Engineer: A loop methionine, touched by two of our nanobody's binding loops, marks the site on this target, an EthD family reductase from Spongiibacter.

The target sequence is: MIKVSISYFRSDDGCFDHDYYLSTHIPMVKEVLGDVCVRCEIDKGMFGAKSEQQAEVVAAVQLYVTSVDDFNEKFSVAQKAIIRDIKNYTNIMPSMQFSEVVSL

The starting nanobody is: EVQLVESGGGLVQAGESLRLSCAASGSLFGLIEMGWYRQPPGKQREGVAAIFFWGVTKYAESVKGRFAISKANAKNTVYLQMNSLRPEDTAVYYCKVELVDDDYWGQGTQVTVSS

Modelled complex:
């Protein structure tokens, strides 16, 4: 099982529209991926582990996908549309990482 | 606005290696890909290699297995490692950054491979 982690980090002038992300952007991404995406978890940052610490990650999604190649095949076809939509909910460019899920 | 500065070109013998770099300044919001194009003498500019913002790479068939593109995210810099160079690789190499709304090009760096 491969996990695609997409995270938006807090920045001084950063803003993030969680409602748009949840209701519009992520559904578009899931439609693009189809059966390649077997599970999707969407996170809204709460706070950091230290007292009074703001969340370093303001928003994230974990996409559980069949393989890196399957994800890339689907994502590459729609990448321009997906990336163009980012400005509709944030001015933060995401960080993206692929991971192998080694335990439940 | 994005500005691109290439470096690393030069004259080398066939079979040798070169590493090109391209440092991007300005905002990369909306980044789709960073990459390298080349213009051989008397020919049109052609794609060589690209790296998408999420790390996937693509290569022209003529350079697969010899060239490697990579990115240093902290520096907004893309590299082209060119191994096993051939005289046919002689060209001006251009860095390109594609954003959703605009394309940006470097001024080019000459690579010359002699027999």
């Amino acid at each position: 099982m491969i996990k695609v982690s997409i995270s938006y980090f807090r920045s001084d002038d950063g803003c993030f529209d969680h409602d748009y992300y949840l209701s519009t952007h992520i559904p578009m991404v899931k439609e693009v991926l189809g059966d390649v995406c077997v599970r999707c978890e969407i996170d809204k940052g709460m706070f950091g582990a230290k007292s009074e610490q703001q969340a370093e990650v303001v928003a994230a999604v974990q996409l559980y996908v069949t393989s890196v190649d399957d994800f890339n095949e689907k994502f590459s076809v729609a990448q321009k549309a997906i990336i163009r939509d980012i400005k509709n909910y944030t001015n933060i460019m995401p960080s993206m990482q692929f991971s192998e899920v080694v335990s439940l | 606005e994005v500005q691109l500065v290439e470096s690393g070109g030069g004259l080398v013998q066939a079979g040798e290696s070169l590493r090109l770099s391209c440092a991007a300044s300005g905002s990369l919001f909306g980044l789709i890909e960073m990459g390298w194009y080349r213009q051989p003498p008397g020919k049109q500019r052609e794609g060589v290699a690209a790296i998408f913002f999420w790390g996937v790479t693509k290569y022209a068939e003529s350079v697969k297995g010899r060239f490697a593109i990579s990115k240093a995210n902290a520096k907004n810099t893309v590299y082209l490692q060119m191994n096993s160079l051939r005289p046919e690789d002689t060209a001006v190499y251009y860095c390109k950054v594609e954003l959703v709304d605009d394309d940006y090009w470097g001024q080019g760096t000459q690579v010359t491979v002699s027999s």

Analyst: Any effect on binding we discuss, like every structure, is computed rather than measured. Numbering is sequential along each chain, not an antibody scheme. That methionine is target Met93, met by binder Phe29 in CDR1 and Phe53 in CDR2. Binder Trp54 lies against target Phe75, Gln79, Met96 and Phe98, while Asp101 in CDR3 pairs with target Arg84. This design is our baseline until a trial improves on it.

Engineer: What happens to the binder with methionine in place of Phe29, alanine in place of Leu31 and valine in place of Phe53?

Analyst: It is predicted to bind far worse. Both rings that meet target Met93 are gone, but the variant has no reliable placement, so its contacts are unknown.

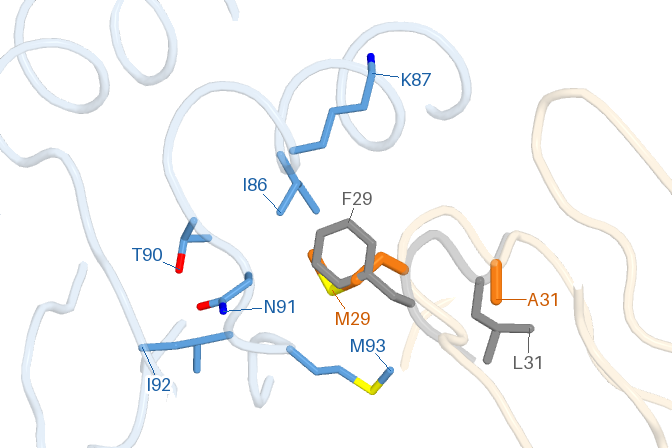
Methionine in place of Phe29 and alanine in place of Leu31, old side chains gray and new orange, with target residues including Ile86 and Met93 in blue. Dashes in these pictures mark polar contacts in a single prediction; the discussion ignores those that don't recur across predictions.

Engineer: And methionine in place of Phe29, leucine in place of Ile32 and leucine in place of Val100?

Analyst: Predicted binding is far worse. Met29 lacks the ring's contact with target Lys87, and Leu100 reaches target Lys80 but loses the backbone hydrogen bond to Arg84. Added packing elsewhere apparently fails to compensate.

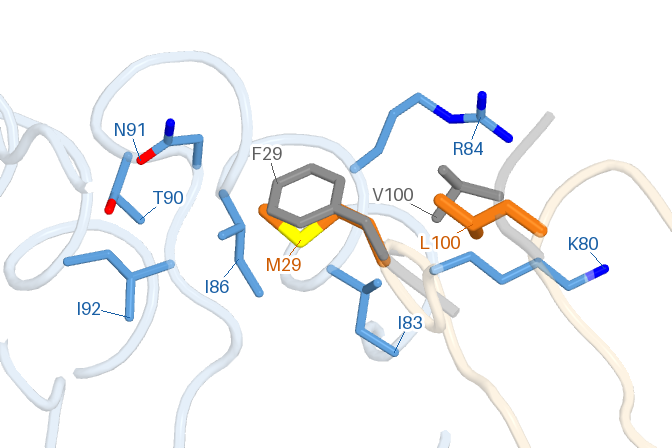
Methionine in place of Phe29 and leucine in place of Val100, with target Lys80, Arg84 and Ile86.

Engineer: What about histidine in place of Phe29, methionine in place of Ile32 and valine in place of Phe53?

Analyst: That variant is predicted to bind far worse, and its position is uncertain. A polar ring and a short valine may cover target Ile83, Ile86 and Met93 poorly.

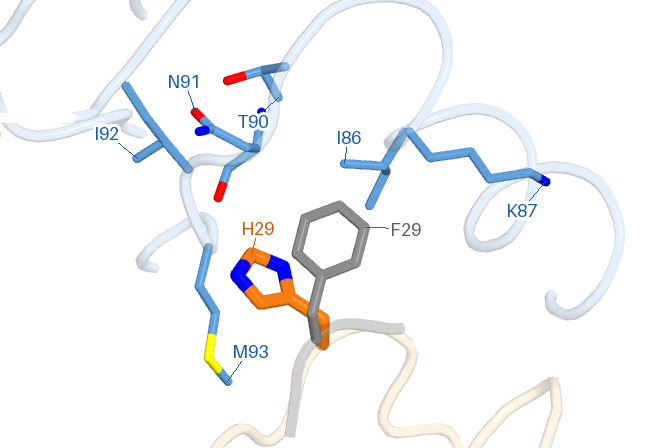
Histidine in place of Phe29, with target Ile86, Lys87 and Met93.

Engineer: Threonine in place of Leu31, isoleucine in place of Phe53 and lysine in place of Val56?

Analyst: It is predicted to bind worse. Where Phe53 covers target Ile83, Met93 and Pro94, isoleucine only grazes Ile83. Lys56 hardly meets target Asn72, and binder Trp54 loses its hydrogen bond to that residue, suggesting that CDR2 loosens.

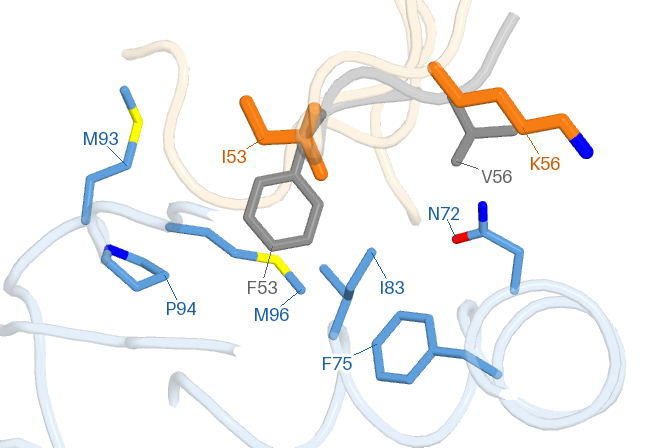
Isoleucine in place of Phe53 and lysine in place of Val56, with target Asn72, Ile83 and Met93.

Engineer: How about leucine in place of Gly30, phenylalanine in place of Trp54 and glycine in place of Val56?

Analyst: Far worse binding is predicted. Leu30 gains packing on target Ile83, Ile86 and Lys87, though binder Phe29 lets go of the latter two. Phe54 lacks the ring nitrogen that bonds to target Asn72, and Gly56 leaves Asn72 as well.

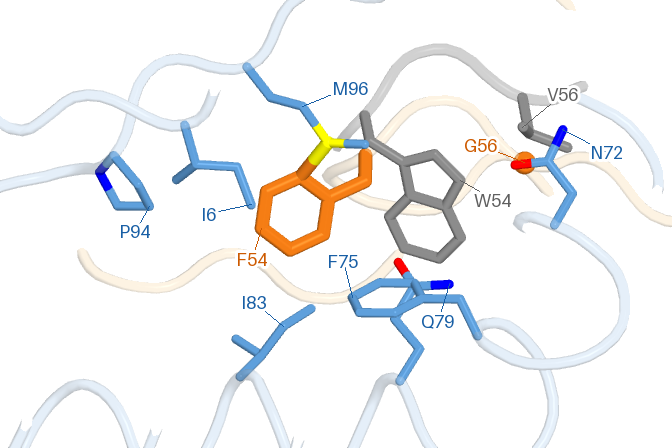
Phenylalanine in place of Trp54 and glycine in place of Val56, with target Asn72, Phe75 and Met96.

Engineer: And leucine in place of Gly30, arginine in place of Ile32 and glutamate in place of Asp101?

Analyst: This is predicted to bind better, and all three mutations enter the baseline. Leu30 rests on target Ile83, Ile86 and Lys87, where glycine offers no side chain. Arg32 extends beyond target Lys80 to Gln79 and Ile83, and the longer Glu101 forms salt bridges with both target Arg84 and Lys87. Binder Val100 loses its backbone hydrogen bond. Wider coverage probably helps, though no mutation can be credited alone.

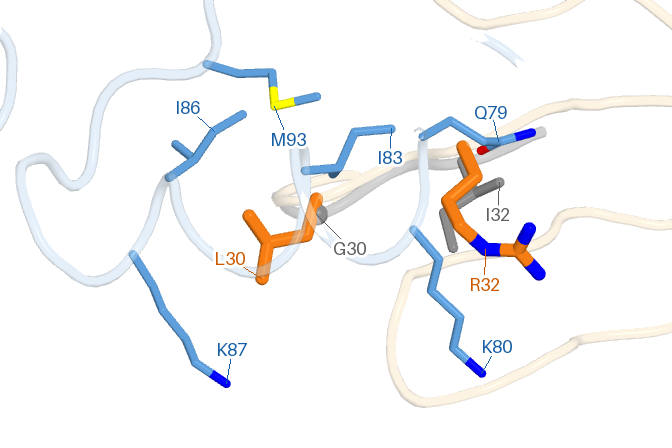
Arginine in place of Ile32 and leucine in place of Gly30, with target Gln79, Ile83 and Lys87.

Engineer: What of glutamate in place of Phe53 and proline in place of Val100?

Analyst: The design is predicted to bind far worse, with no dependable pose. Glutamate would bring charge against the target's nonpolar Ile83, Met93 and Met96, and proline may distort CDR3.

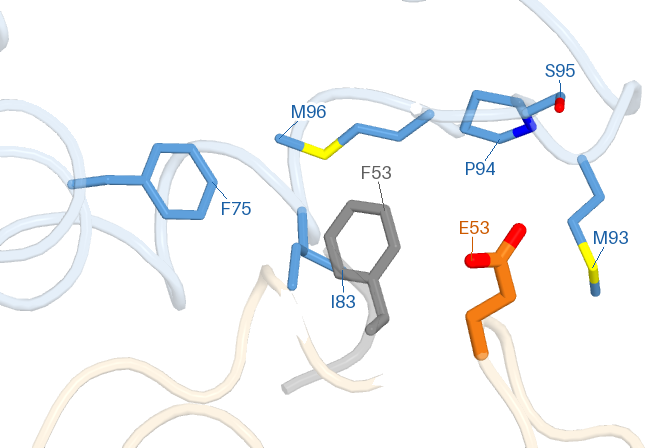
Glutamate in place of Phe53, with target Ile83, Met93 and Met96.

Engineer: Threonine in place of Phe52 and histidine in place of Phe53?

Analyst: Predicted binding is far worse, and the complex is uncertain. Phe52 only brushes the target in the baseline, so I suspect the more polar ring at 53, facing two target methionines.

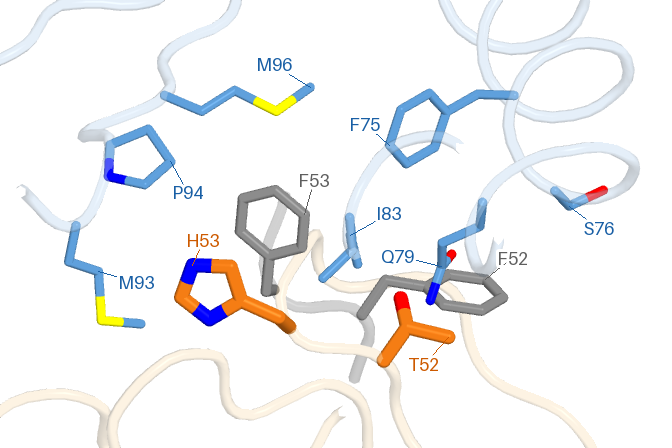
Histidine in place of Phe53 and threonine in place of Phe52, with target Ser76, Met93 and Met96.

Engineer: What follows from alanine in place of Leu30 and methionine in place of Phe52?

Analyst: The nanobody is predicted to bind far worse. Alanine seems too short to reproduce leucine's packing on target Ile83, Ile86 and Lys87, while Met52 finds no lasting contact.

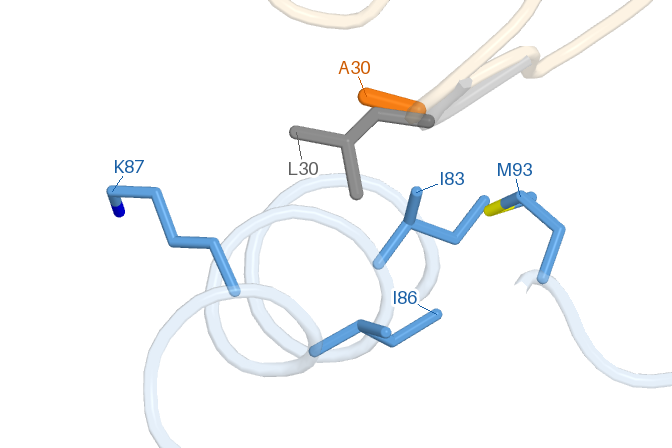
Alanine in place of Leu30, with target Ile83, Ile86 and Lys87.

Engineer: Leucine in place of Phe29 and tyrosine in place of Leu30?

Analyst: That version is predicted to bind worse. Leu29 keeps target Met93 but gives up Ile86, Lys87 and Asn91. Tyr30 gains a hydrogen bond to the backbone of target Thr90 but leaves Ile83. Binder Arg32 also sits near target Lys80, where like charges may repel.

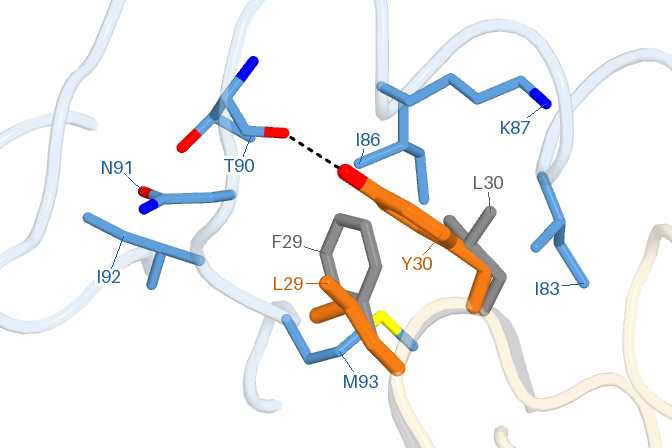
Tyrosine in place of Leu30 and leucine in place of Phe29, with target Ile86, Thr90 and Met93.

Engineer: And tyrosine in place of Leu30, methionine in place of Leu31 and histidine in place of Trp54?

Analyst: Binding is expected to be far worse, with no trustworthy placement. Histidine is probably too small and polar to replace tryptophan among target Phe71, Phe75, Met96 and Phe98.

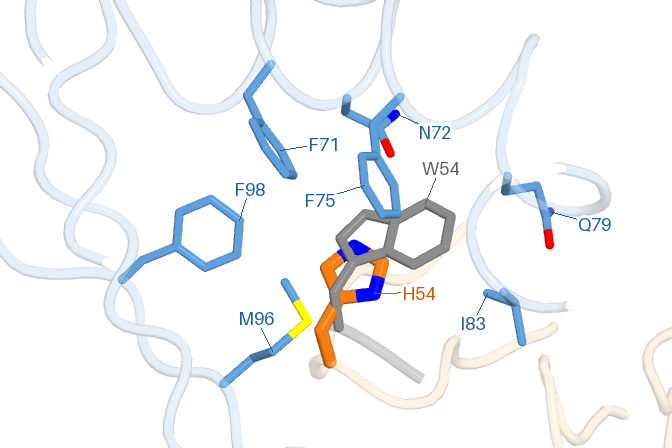
Histidine in place of Trp54, overlaid on the baseline pose, with target Asn72, Phe75 and Phe98.

Engineer: How about tyrosine in place of Phe29 and tyrosine in place of Phe52?

Analyst: The result is predicted to bind better and becomes the baseline. Tyr29 gives up target Ile86 but keeps Lys87, Asn91 and Met93, adding a hydrogen bond to the Thr90 backbone. Tyr52 settles against target Ser76, which phenylalanine only brushes. Each mutation keeps a ring and adds a hydroxyl near polar groups, so either could contribute.

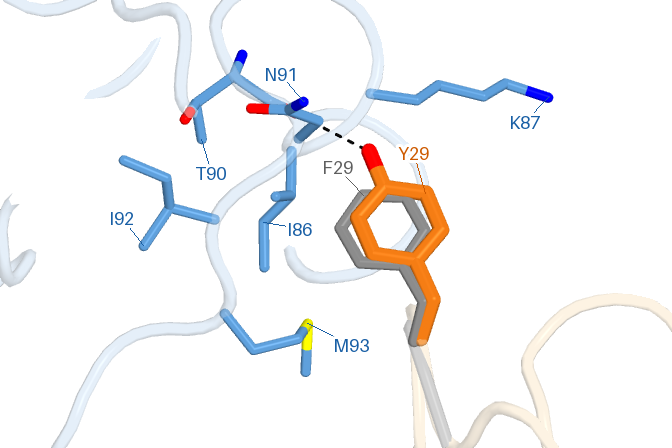
Tyrosine in place of Phe29, with target Lys87, Thr90 and Met93.

Engineer: Aspartate in place of Glu33, phenylalanine in place of Tyr52 and serine in place of Val56?

Analyst: It is predicted to bind far worse. Asp33 loses a faint contact with target Gln79, and Phe52 leaves target Ser76. Valine rests on target Asn72 and Phe98, whereas serine merely skims Asn72, so lost packing is a plausible cause.

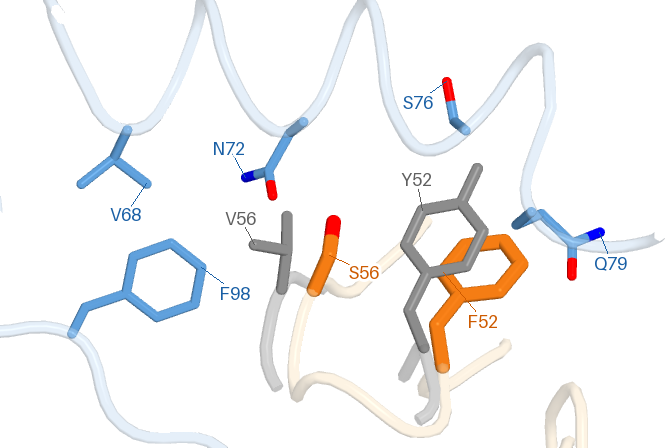
Serine in place of Val56 and phenylalanine in place of Tyr52, with target Asn72, Ser76 and Phe98.

Engineer: What about histidine in place of Tyr52, leucine in place of Trp54 and phenylalanine in place of Val100?

Analyst: Far worse binding is predicted, and no clear pose emerges. Leucine offers neither tryptophan's broad face nor its hydrogen bond to target Asn72, which may be part of the reason.

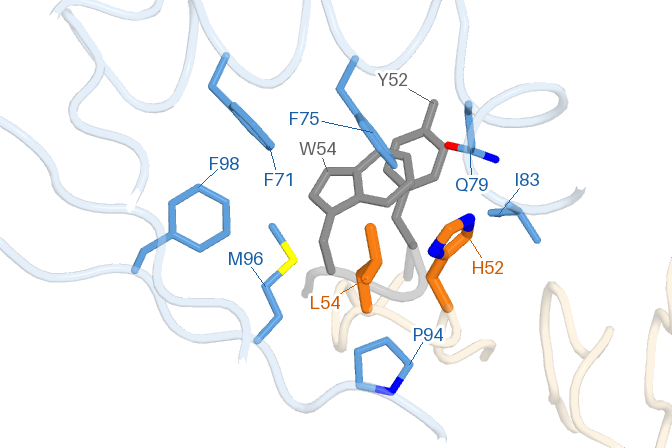
Leucine in place of Trp54 and histidine in place of Tyr52, with target Phe75, Gln79 and Met96.

Engineer: Glutamine in place of Tyr29, isoleucine in place of Leu30 and phenylalanine in place of Glu101?

Analyst: This combination is predicted to bind far worse. It removes a ring from target Met93 and the charge paired with target Arg84, but the new contacts are too uncertain to interpret.

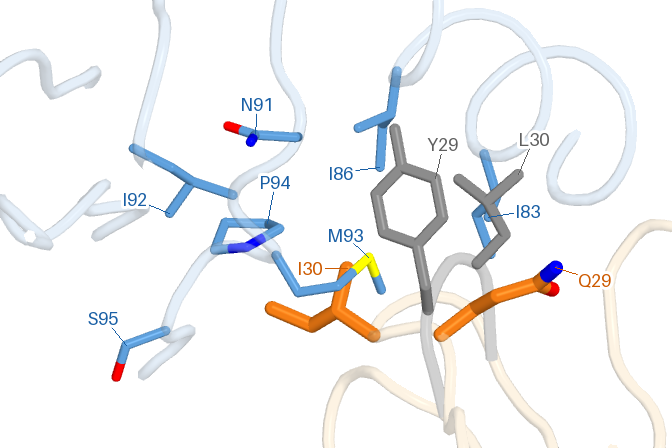
Glutamine in place of Tyr29 and isoleucine in place of Leu30, overlaid on the baseline pose, with target Ile86 and Met93.

Engineer: And phenylalanine in place of Tyr29, isoleucine in place of Leu30 and leucine in place of Phe53?

Analyst: Predicted binding is far worse, without a reliable pose. The hydroxyl that bonds to target Thr90 is gone, as is the ring against target Met93, Pro94 and Met96. All the replacements are hydrophobic, suggesting that shape matters too.

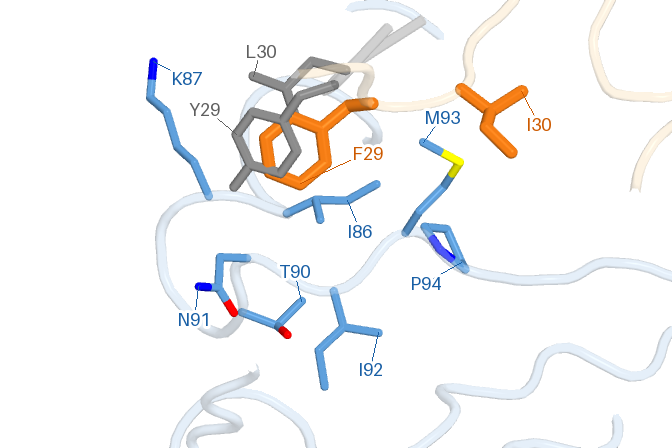
Phenylalanine in place of Tyr29 and isoleucine in place of Leu30, with target Thr90 and Met93.

Engineer: Phenylalanine in place of Tyr29, lysine in place of Tyr52 and phenylalanine in place of Trp54?

Analyst: That is predicted to bind far worse. Hydrogen bonds to target Thr90 and Asn72 disappear, and Lys52 leaves target Ser76. Phe54 still meets target Phe71, Phe75 and Met96, but no longer Gln79 or Phe98.

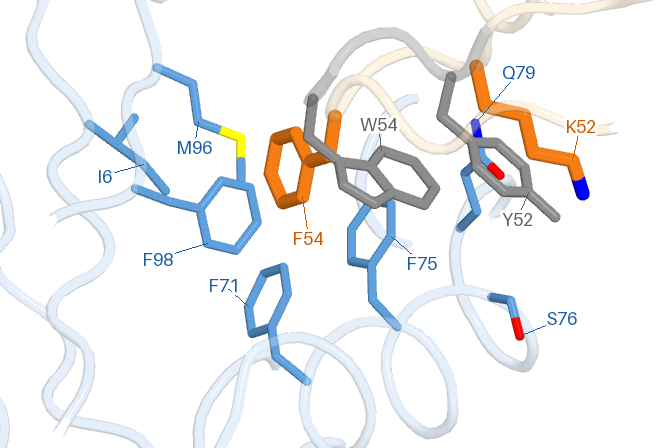
Phenylalanine in place of Trp54 and lysine in place of Tyr52, with target Phe71, Phe75 and Ser76.

Engineer: What of isoleucine in place of Leu31 and aspartate in place of Val100?

Analyst: The variant is expected to bind far worse. Asp100 gains a salt bridge to target Lys87 but loses valine's packing on Ile83 and Arg84. Ile31 has no stable contact, and binder Tyr29 and Leu30 both leave target Lys87. The lost packing seems to outweigh the new charge pair.

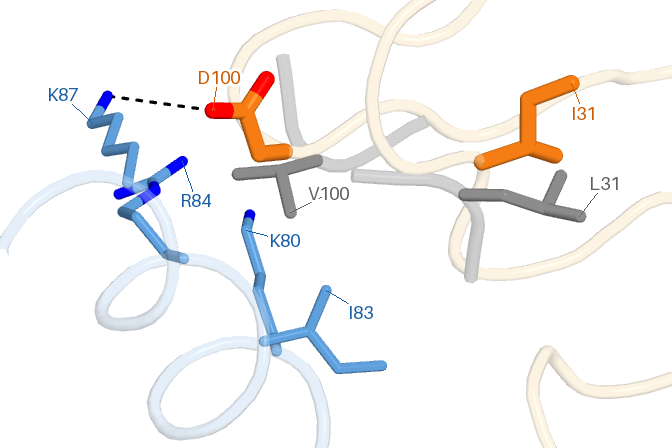
Aspartate in place of Val100 and isoleucine in place of Leu31, with target Ile83, Arg84 and Lys87.

Engineer: Tryptophan in place of Phe53 and aspartate in place of Val56?

Analyst: It is predicted to bind far worse and cannot be placed with confidence. Tryptophan may crowd target Met93 and Pro94, while aspartate would put charge beside target Phe98.

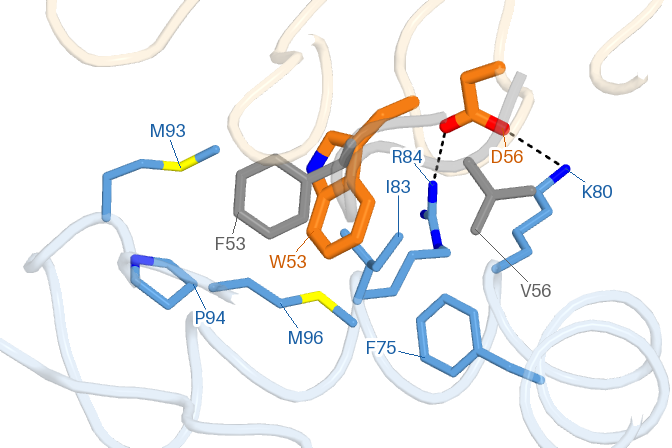
Tryptophan in place of Phe53 and aspartate in place of Val56, with target Met93, Pro94 and Met96.

Engineer: Which design comes out best overall?

Analyst: The one carrying Tyr29, Leu30, Arg32, Tyr52 and Glu101. It is predicted to bind far better than the start, with a confidently modelled interface.

Its sequence is: EVQLVESGGGLVQAGESLRLSCAASGSLYLLREMGWYRQPPGKQREGVAAIYFWGVTKYAESVKGRFAISKANAKNTVYLQMNSLRPEDTAVYYCKVELVEDDYWGQGTQVTVSS

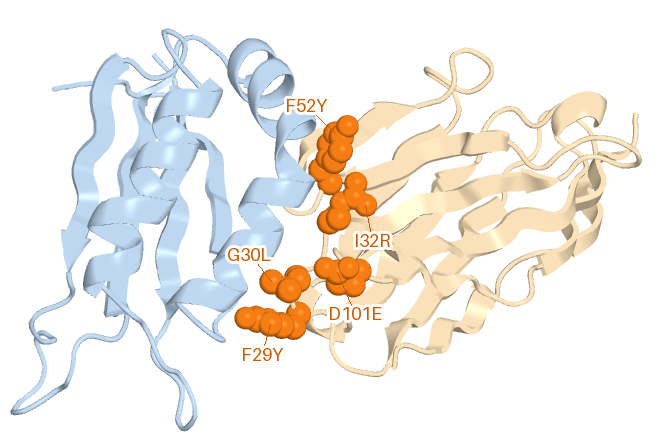
The final complex, target pale blue and binder pale orange, with side chains that differ from the start as orange spheres.

Engineer: So what does this target want from a binder?

Analyst: The predictions favor an aromatic core: binder Phe53 on target Met93, Pro94 and Met96, and binder Trp54 among target Phe71, Phe75 and Phe98, hydrogen bonded to Asn72. Compact valines suit binder positions 56 and 100. Every trial altering these four positions fares worse, although mutations always come in groups, so individual preferences are inferred.

Around that core, they favor leucine at 30 against target Ile83 and Ile86, tyrosine at 29 reaching the backbone of target Thr90, and tyrosine at 52 beside target Ser76. Long charged side chains complete the interface, with binder Arg32 hydrogen bonded to target Gln79 and binder Glu101 paired with target Arg84. They argue against resizing the core rings, shortening Leu30, or trading nonpolar packing for charge at 53, 56 or 100.